Our target is the LuxR-type helix-turn-helix domain of the monoamine regulon transcriptional regulator from Klebsiella aerogenes. The site is a mostly helical surface with an adjoining loop, where charged and polar side chains surround a hydrophobic patch.

Here is the target: EDDLPAILTAKEREIVGMVREGASNKLIARQLDISLSTVKTHLRNIFAKTEVVNRTELVSRTWMPA

And here is our starting design, an 87-residue minibinder: SSEAAREILRLLEELLGRIEVIEKAMREGKSAAEVQRLMEEARRVLHEIIRLLKASRVSERIERRFRRVRNMLFSAVLDHEDAVAAQ

Co-folded model of the target and the binder:
């Protein structure tokens, strides 16, 4: 189930899903086998594309389901 | 318009100053609540800039500066969220 904007890449959608389930950035890094710095780079791009400024906004936002 | 561009530049300078205050508060170990309050103030400035950018065309130079400053705020927010999660 994916209500996220089409502008997000597949990786970005995966990360948003984990954020919505309450995963910390460190847990996301561990689960995806990437650095914390890389996770933060993805989150900055996600924030820009979705026009939010923090995780709380990202979690509270919904978009139309596909 | 040149009036919108001037207002956006003014707000970008204000946002930069607020980011510096946030970064200093984090370095000085201010409480999570104090840092969050400062971030909320910065967020309001960022959203005003976005509103103006949607209503007006501005130069690529101003767009690039906006993206740089925005990314500075995002980085500060993400660093703070990591610090709070570790506590």
């Amino acid at each position: 189930e994916d209500d996220l904007p089409a502008i997000l890449t597949a990786k970005e959608r995966e990360i948003v899903g984990m954020v919505r389930e309450g995963a910390s950035n460190k847990l996301i890094a561990r689960q995806l086998d990437i650095s914390l710095s890389t996770v933060k780079t993805h989150l900055r791009n996600i924030f820009a594309k979705t026009e939010v400024v923090n995780r709380t906004e990202l979690v509270s936002r919904t978009w139309m389901p596909a | 318009s040149s009036e919108a561009a001037r207002e956006i530049l003014r707000l970008l300078e204000e946002l930069l100053g607020r980011i510096e205050v946030i970064e200093k508060a984090m370095r000085e170990g201010k409480s999570a609540a104090e840092v969050q309050r400062l971030m909320e103030e910065a967020r309001r400035v960022l959203h005003e800039i976005i509103r103006l950018l949607k209503a007006s065309r501005v130069s690529e130079r101003i767009e690039r500066r906006f993206r740089r400053v925005r990314n500075m705020l995002f980085s500060a927010v993400l660093d703070h969220e990591d610090a709070v999660a570790a506590q």

On the target, Leu43, Phe47, Ala48 and Val53 form the patch, with Asn25, Lys40, Arg44, Glu51, Asn54, Arg55 and Glu57 around it. The binder meets them with its second and third helices. All the structures and binding effects we discuss are computed, and none is a laboratory measurement. Each trial makes substitutions in the best binder so far, which we call the parent sequence.

## Trial 1: K54H and S75T

We begin with binder Lys54, on helix 2, which forms a salt bridge with target Glu51, and Ser75, on helix 3, which hydrogen-bonds to target Arg44. Together, K54H and S75T are predicted to be advantageous, and we keep both.

His54 now hydrogen-bonds to target Glu51, while Thr75 only grazes target Arg44. Elsewhere, binder Leu46 and His47 settle against target Val53 and Glu57, respectively. Helix 2 may be sitting more snugly, though we cannot credit either substitution alone.

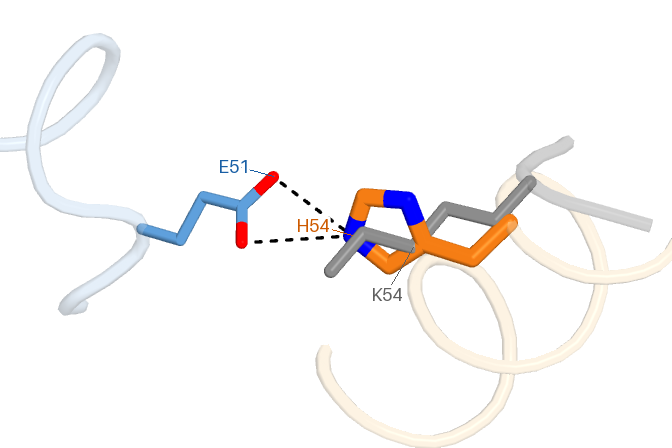
K54H beside target Glu51, with the old side chain in gray, the new one in orange and the target in blue. Dashes in these pictures mark polar contacts in a single prediction; the text counts only contacts that most of the models share.

## Trial 2: L78W and D82S

On helix 3, Leu78 rests against target Lys40, Leu43 and Phe47. Binder Asp82 hydrogen-bonds to target Asn25, touches Leu36 and pairs with the charge of Lys40. With L78W and D82S, predicted affinity is far lower, and the parent sequence stands.

The variant cannot be placed reliably on the target. Tryptophan may be too bulky here, and serine cannot form the salt bridge, so either could be responsible.

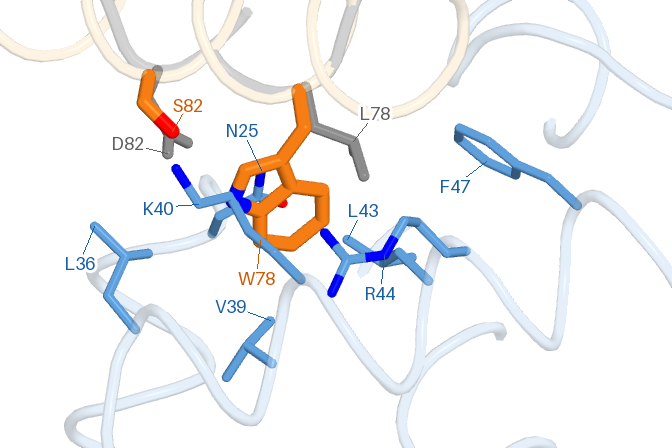
L78W and D82S laid onto the parent's pose, with target Asn25, Leu36, Lys40, Leu43 and Phe47.

## Trial 3: H47N and L78M

Now binder His47, which lies against target Glu57 and hydrogen-bonds to it, becomes asparagine, and Leu78, on the hydrophobic patch, becomes methionine. The pair is predicted to be severely damaging and is dropped.

No dependable binding arrangement emerges. Flexible methionine may fill the space less well than branched leucine, or the shorter asparagine may miss target Glu57.

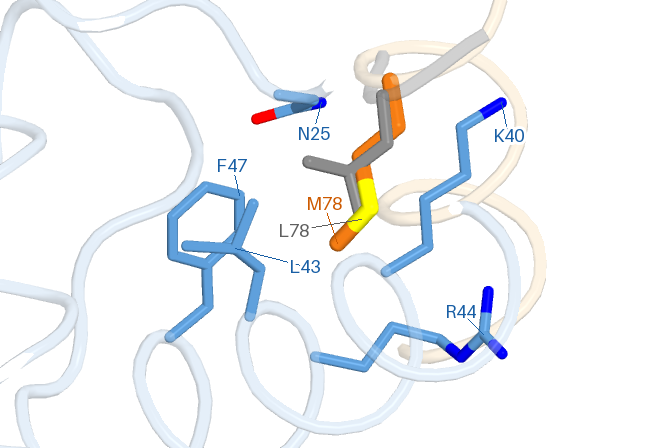
L78M among target Asn25, Lys40, Leu43, Arg44 and Phe47.

## Trial 4: L46F

Binder Leu46 leans on target Val53 from helix 2. What happens with phenylalanine there? Predicted affinity is higher, and L46F joins the parent sequence.

Phe46 touches the same valine, and its broad ring plausibly covers more of that nonpolar loop residue. Binder Asp82 loses contact with target Leu36 in this model, but the design comes out ahead regardless.

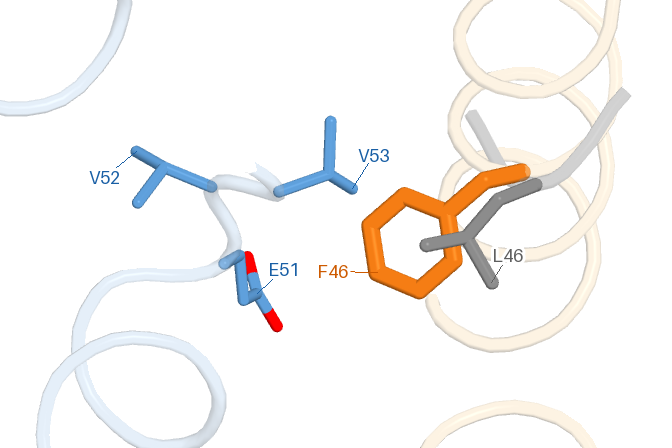
L46F next to target Glu51, Val52 and Val53.

## Trial 5: I50V and M72R

Ile50, on helix 2, contacts target Glu51, while Met72, on helix 3, has no consistent partner on the target. Changing them to valine and arginine is predicted to be advantageous, so both substitutions go forward.

Val50 still touches target Glu51, and Arg72 finds no lasting contact. The contacts do not explain this gain or tell us which substitution supplies it.

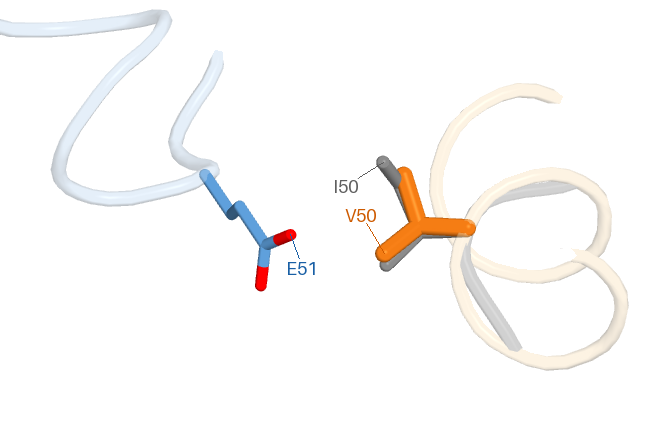
I50V alongside target Glu51.

## Trial 6: E81Q

Glu81, on helix 3, lies against target Arg55 and hydrogen-bonds to its backbone. E81Q keeps the length and removes the charge. Predicted affinity is lower, so glutamate stays.

Gln81 still touches target Arg55, but the hydrogen bond is gone. A charged carboxylate is probably a better acceptor for that backbone NH than a neutral amide.

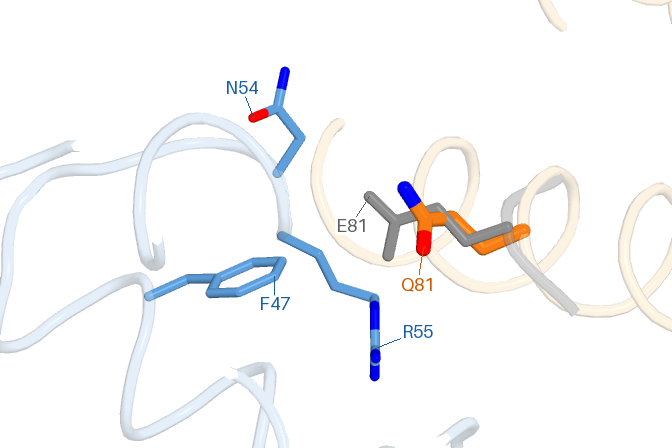
E81Q with target Phe47, Asn54 and Arg55.

## Trial 7: E13D

Over on helix 1, Glu13 makes no sustained contact with the target. Shortening it to aspartate is predicted to be tolerated, with no real gain, and the parent sequence is unchanged.

Asp13 also stays clear of the target, as we might expect so far from the interface.

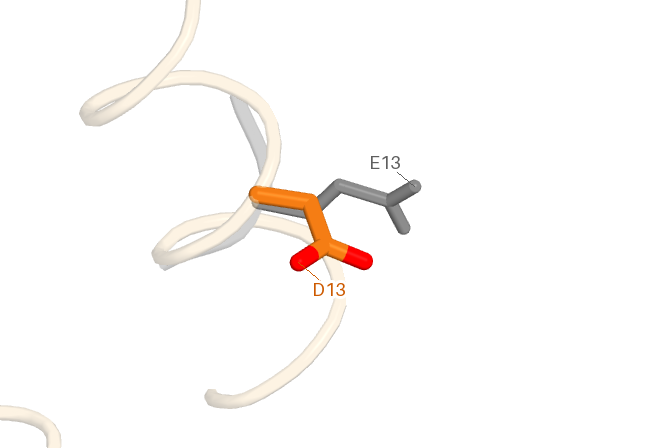
E13D, with no target residue near enough to draw.

## Trial 8: F74A and D79P

Back on helix 3, Phe74 nestles among target Arg44, Phe47, Ala48 and Val53, and binder Asp79 forms a salt bridge with target Lys40. F74A with D79P gives much lower predicted affinity, and we keep neither.

The modelled complex is too uncertain to read. Alanine would leave much of the patch uncovered, while proline removes a charge and may distort the helix. We cannot separate those effects.

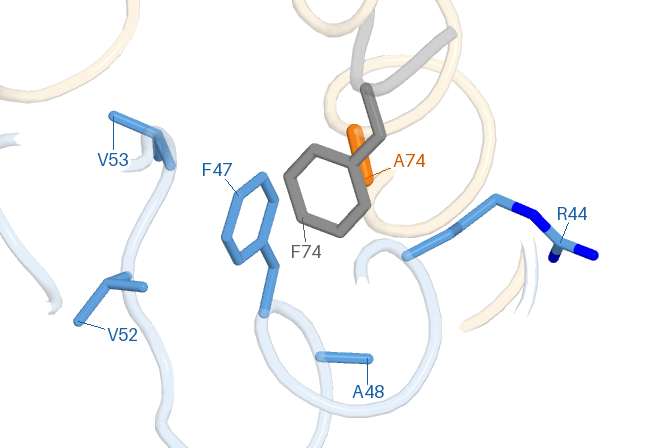
F74A facing target Arg44, Phe47, Ala48 and Val53.

## Trial 9: H80F

Binder His80 sits between interface residues on helix 3, yet has no regular target contact itself. With H80F, predicted affinity is about the same, and the substitution is not adopted.

Phe80 finds no partner either. An extra hydrophobic ring presumably offers little unless it reaches the target.

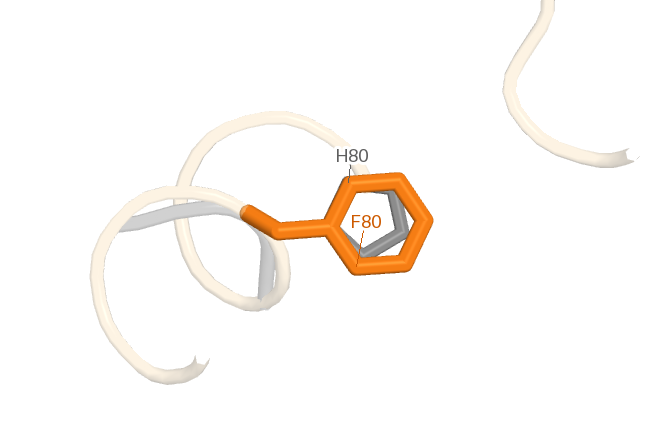
H80F, with no target residue within drawing range.

## Trial 10: D79W and D82L

Binder Asp79 and Asp82 both form salt bridges with target Lys40. In the current parent, Asp82 also hydrogen-bonds to target Asn25 and again touches Leu36. Substituting tryptophan and leucine is predicted to be highly damaging, so the aspartates remain.

We get no trustworthy placement. A likely cause is that nonpolar side chains leave the lysine's charge without a partner, and their bulk may add crowding.

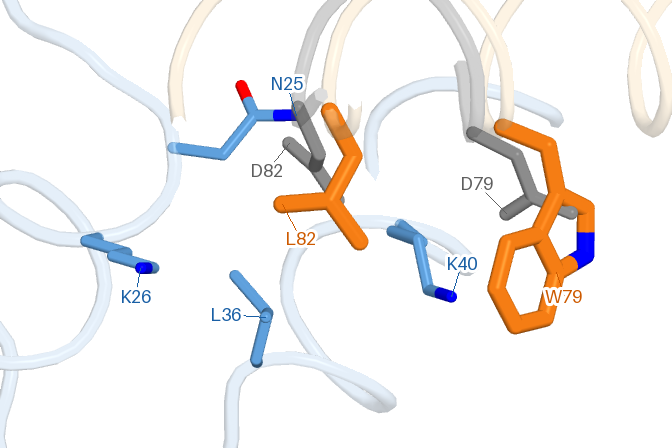
D79W and D82L near target Asn25, Lys26, Leu36 and Lys40.

## Trial 11: H47Y and F74D

Here tyrosine replaces binder His47, the hydrogen-bond partner of target Glu57, and aspartate replaces binder Phe74 on the hydrophobic patch. Predicted affinity is far lower, and both are discarded.

The binder's position is again uncertain. Burying a carboxylate against target Phe47 and Val53 should be costly, although the larger tyrosine could contribute too.

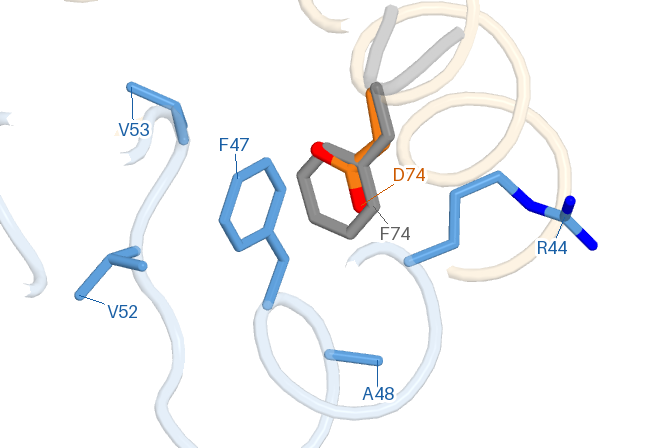
F74D opposite target Arg44, Phe47, Ala48 and Val53.

## Trial 12: L73A and D82L

Leu73, on helix 3, only brushes target Val53, whereas binder Asp82 engages target Asn25, Leu36 and Lys40. Combining L73A with D82L is predicted to be severely damaging, and we stay with the parent sequence.

There is no reliable complex to inspect. Losing the aspartate's polar contacts is the natural suspect, but Leu73 might also support the binder's own fold.

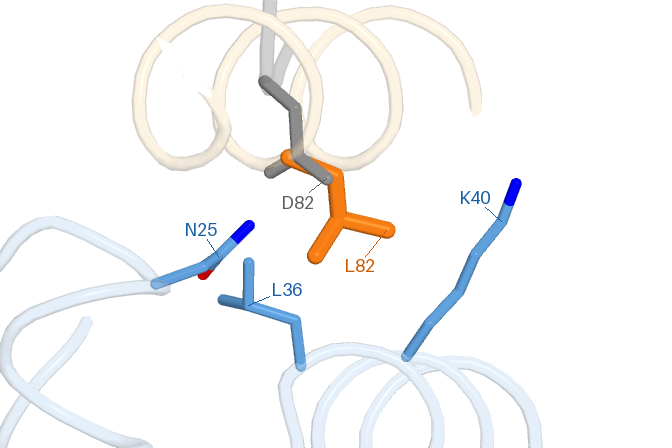
D82L with target Asn25, Leu36 and Lys40.

## Trial 13: V50R

Binder Val50 touches target Glu51, and V50R puts a positive charge beside that acid. The substitution is predicted to be tolerated, with no clear benefit, so valine is retained.

Arg50 keeps the contact and adds a salt bridge to target Glu51. Why no gain? Perhaps the attraction only repays the cost of shedding water and immobilizing a long side chain.

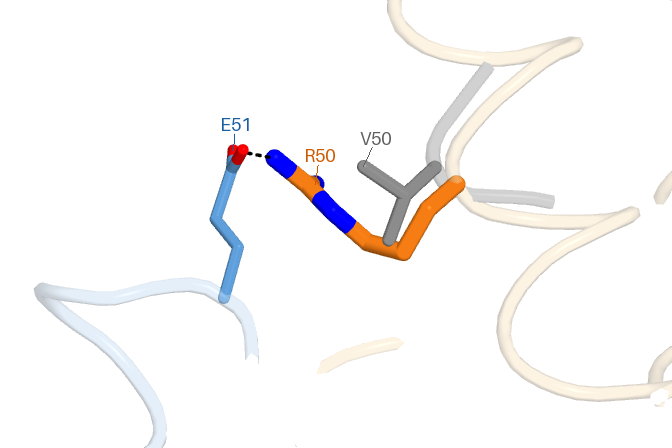
V50R beside target Glu51.

## Trial 14: T75V and V77R

On helix 3, Thr75 makes glancing contact with target Arg44, and binder Val77 sits against target Asn54. After T75V and V77R, predicted affinity is much lower, and neither is carried forward.

The variant has no convincing docked position. Arginine may not fit where the small valine sat, though removing the threonine hydroxyl could also matter.

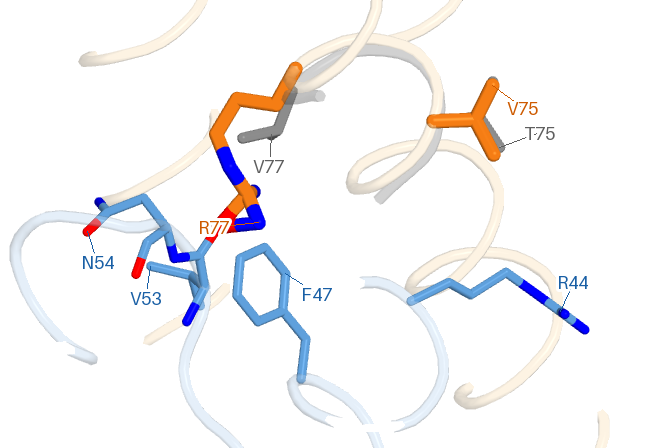
T75V and V77R with target Arg44, Phe47, Val53 and Asn54.

## Trial 15: H54Y and E81D

Binder His54 hydrogen-bonds to target Glu51, and binder Glu81 to the backbone of target Arg55. H54Y with E81D is predicted to be damaging, and we set the pair aside.

Tyr54 keeps a hydrogen bond to target Glu51 and adds packing against it. Asp81 touches target Arg55 but loses the backbone bond, probably because it is too short. That echoes E81Q, although tyrosine's share is unknown.

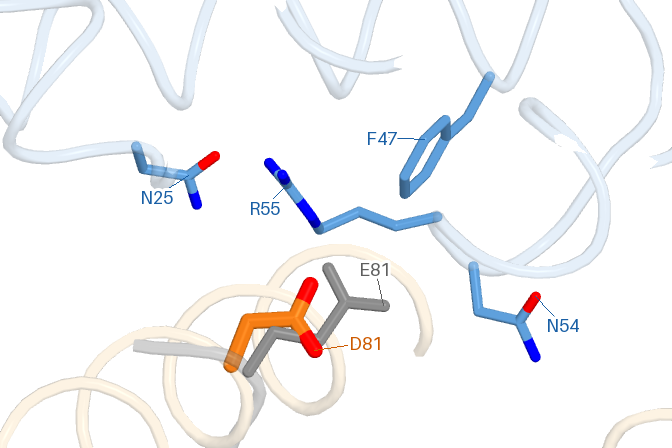
E81D near target Asn25, Phe47, Asn54 and Arg55.

## Trial 16: D82N

Binder Asp82, the partner of target Asn25, Leu36 and Lys40, becomes asparagine, which is similar in shape but neutral. Predicted affinity is far lower, and the parent sequence holds.

Asn82 keeps the hydrogen bond to target Asn25, but loses both the Lys40 salt bridge and the Leu36 contact. Because this substitution comes alone, it strongly suggests that the negative charge matters here.

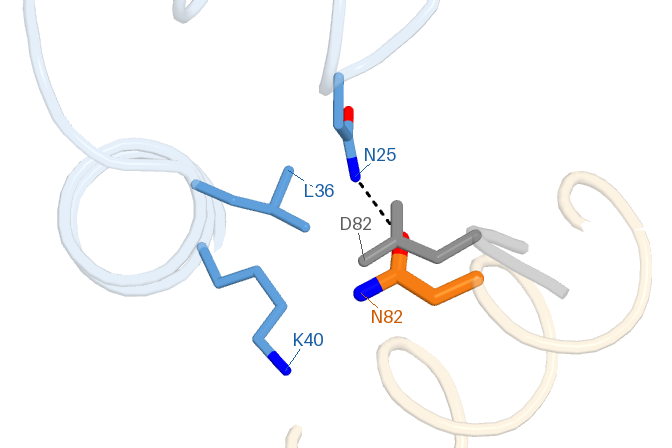
D82N beside target Asn25, Leu36 and Lys40.

## The resulting design and what the target wants

Our best design carries L46F, I50V, K54H, M72R and S75T. Its predicted affinity is far higher than that of the starting design, and its interface is modelled with confidence.

Here is its sequence: SSEAAREILRLLEELLGRIEVIEKAMREGKSAAEVQRLMEEARRVFHEIVRLLHASRVSERIERRFRRVRNRLFTAVLDHEDAVAAQ

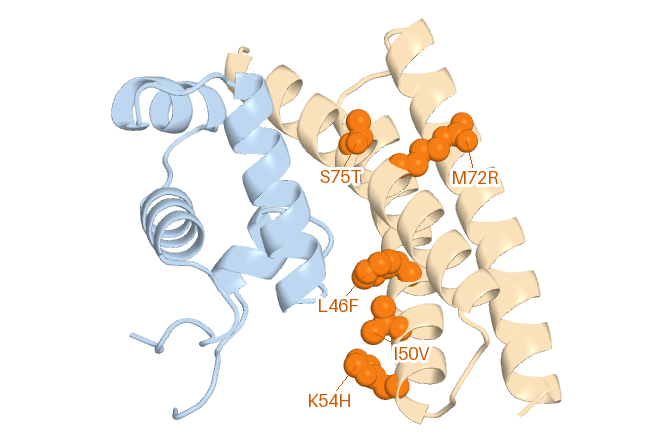
The whole final complex, with the target in pale blue, the binder in pale orange and side chains that differ from the start as orange spheres.

So what do the predictions favor? On helix 3, the clearest evidence is for two acids: Asp82, facing target Lys40 and Asn25, and Glu81, reaching the backbone of target Arg55. Even their neutral amide counterparts lower predicted affinity. The predictions also favor keeping binder Phe74 and Leu78 on the hydrophobic patch, a compact Val77 against target Asn54, and binder Asp79 beside target Lys40, although these positions change only in paired substitutions.

Helix 2 offers more room for adjustment. An aromatic ring at binder position 46 is favored over leucine against target Val53. In the best design, binder Arg43 and His47 give target Glu57 polar partners, while binder Val50 and His54 meet target Glu51, where an added salt bridge brings no predicted gain.

The changes to avoid are those that neutralize the interface acids of helix 3, and probably those that shrink, enlarge or charge its hydrophobic contacts or put proline within it. The predictions favor a closely fitted nonpolar center, bordered by acids with the charge and reach to meet their partners.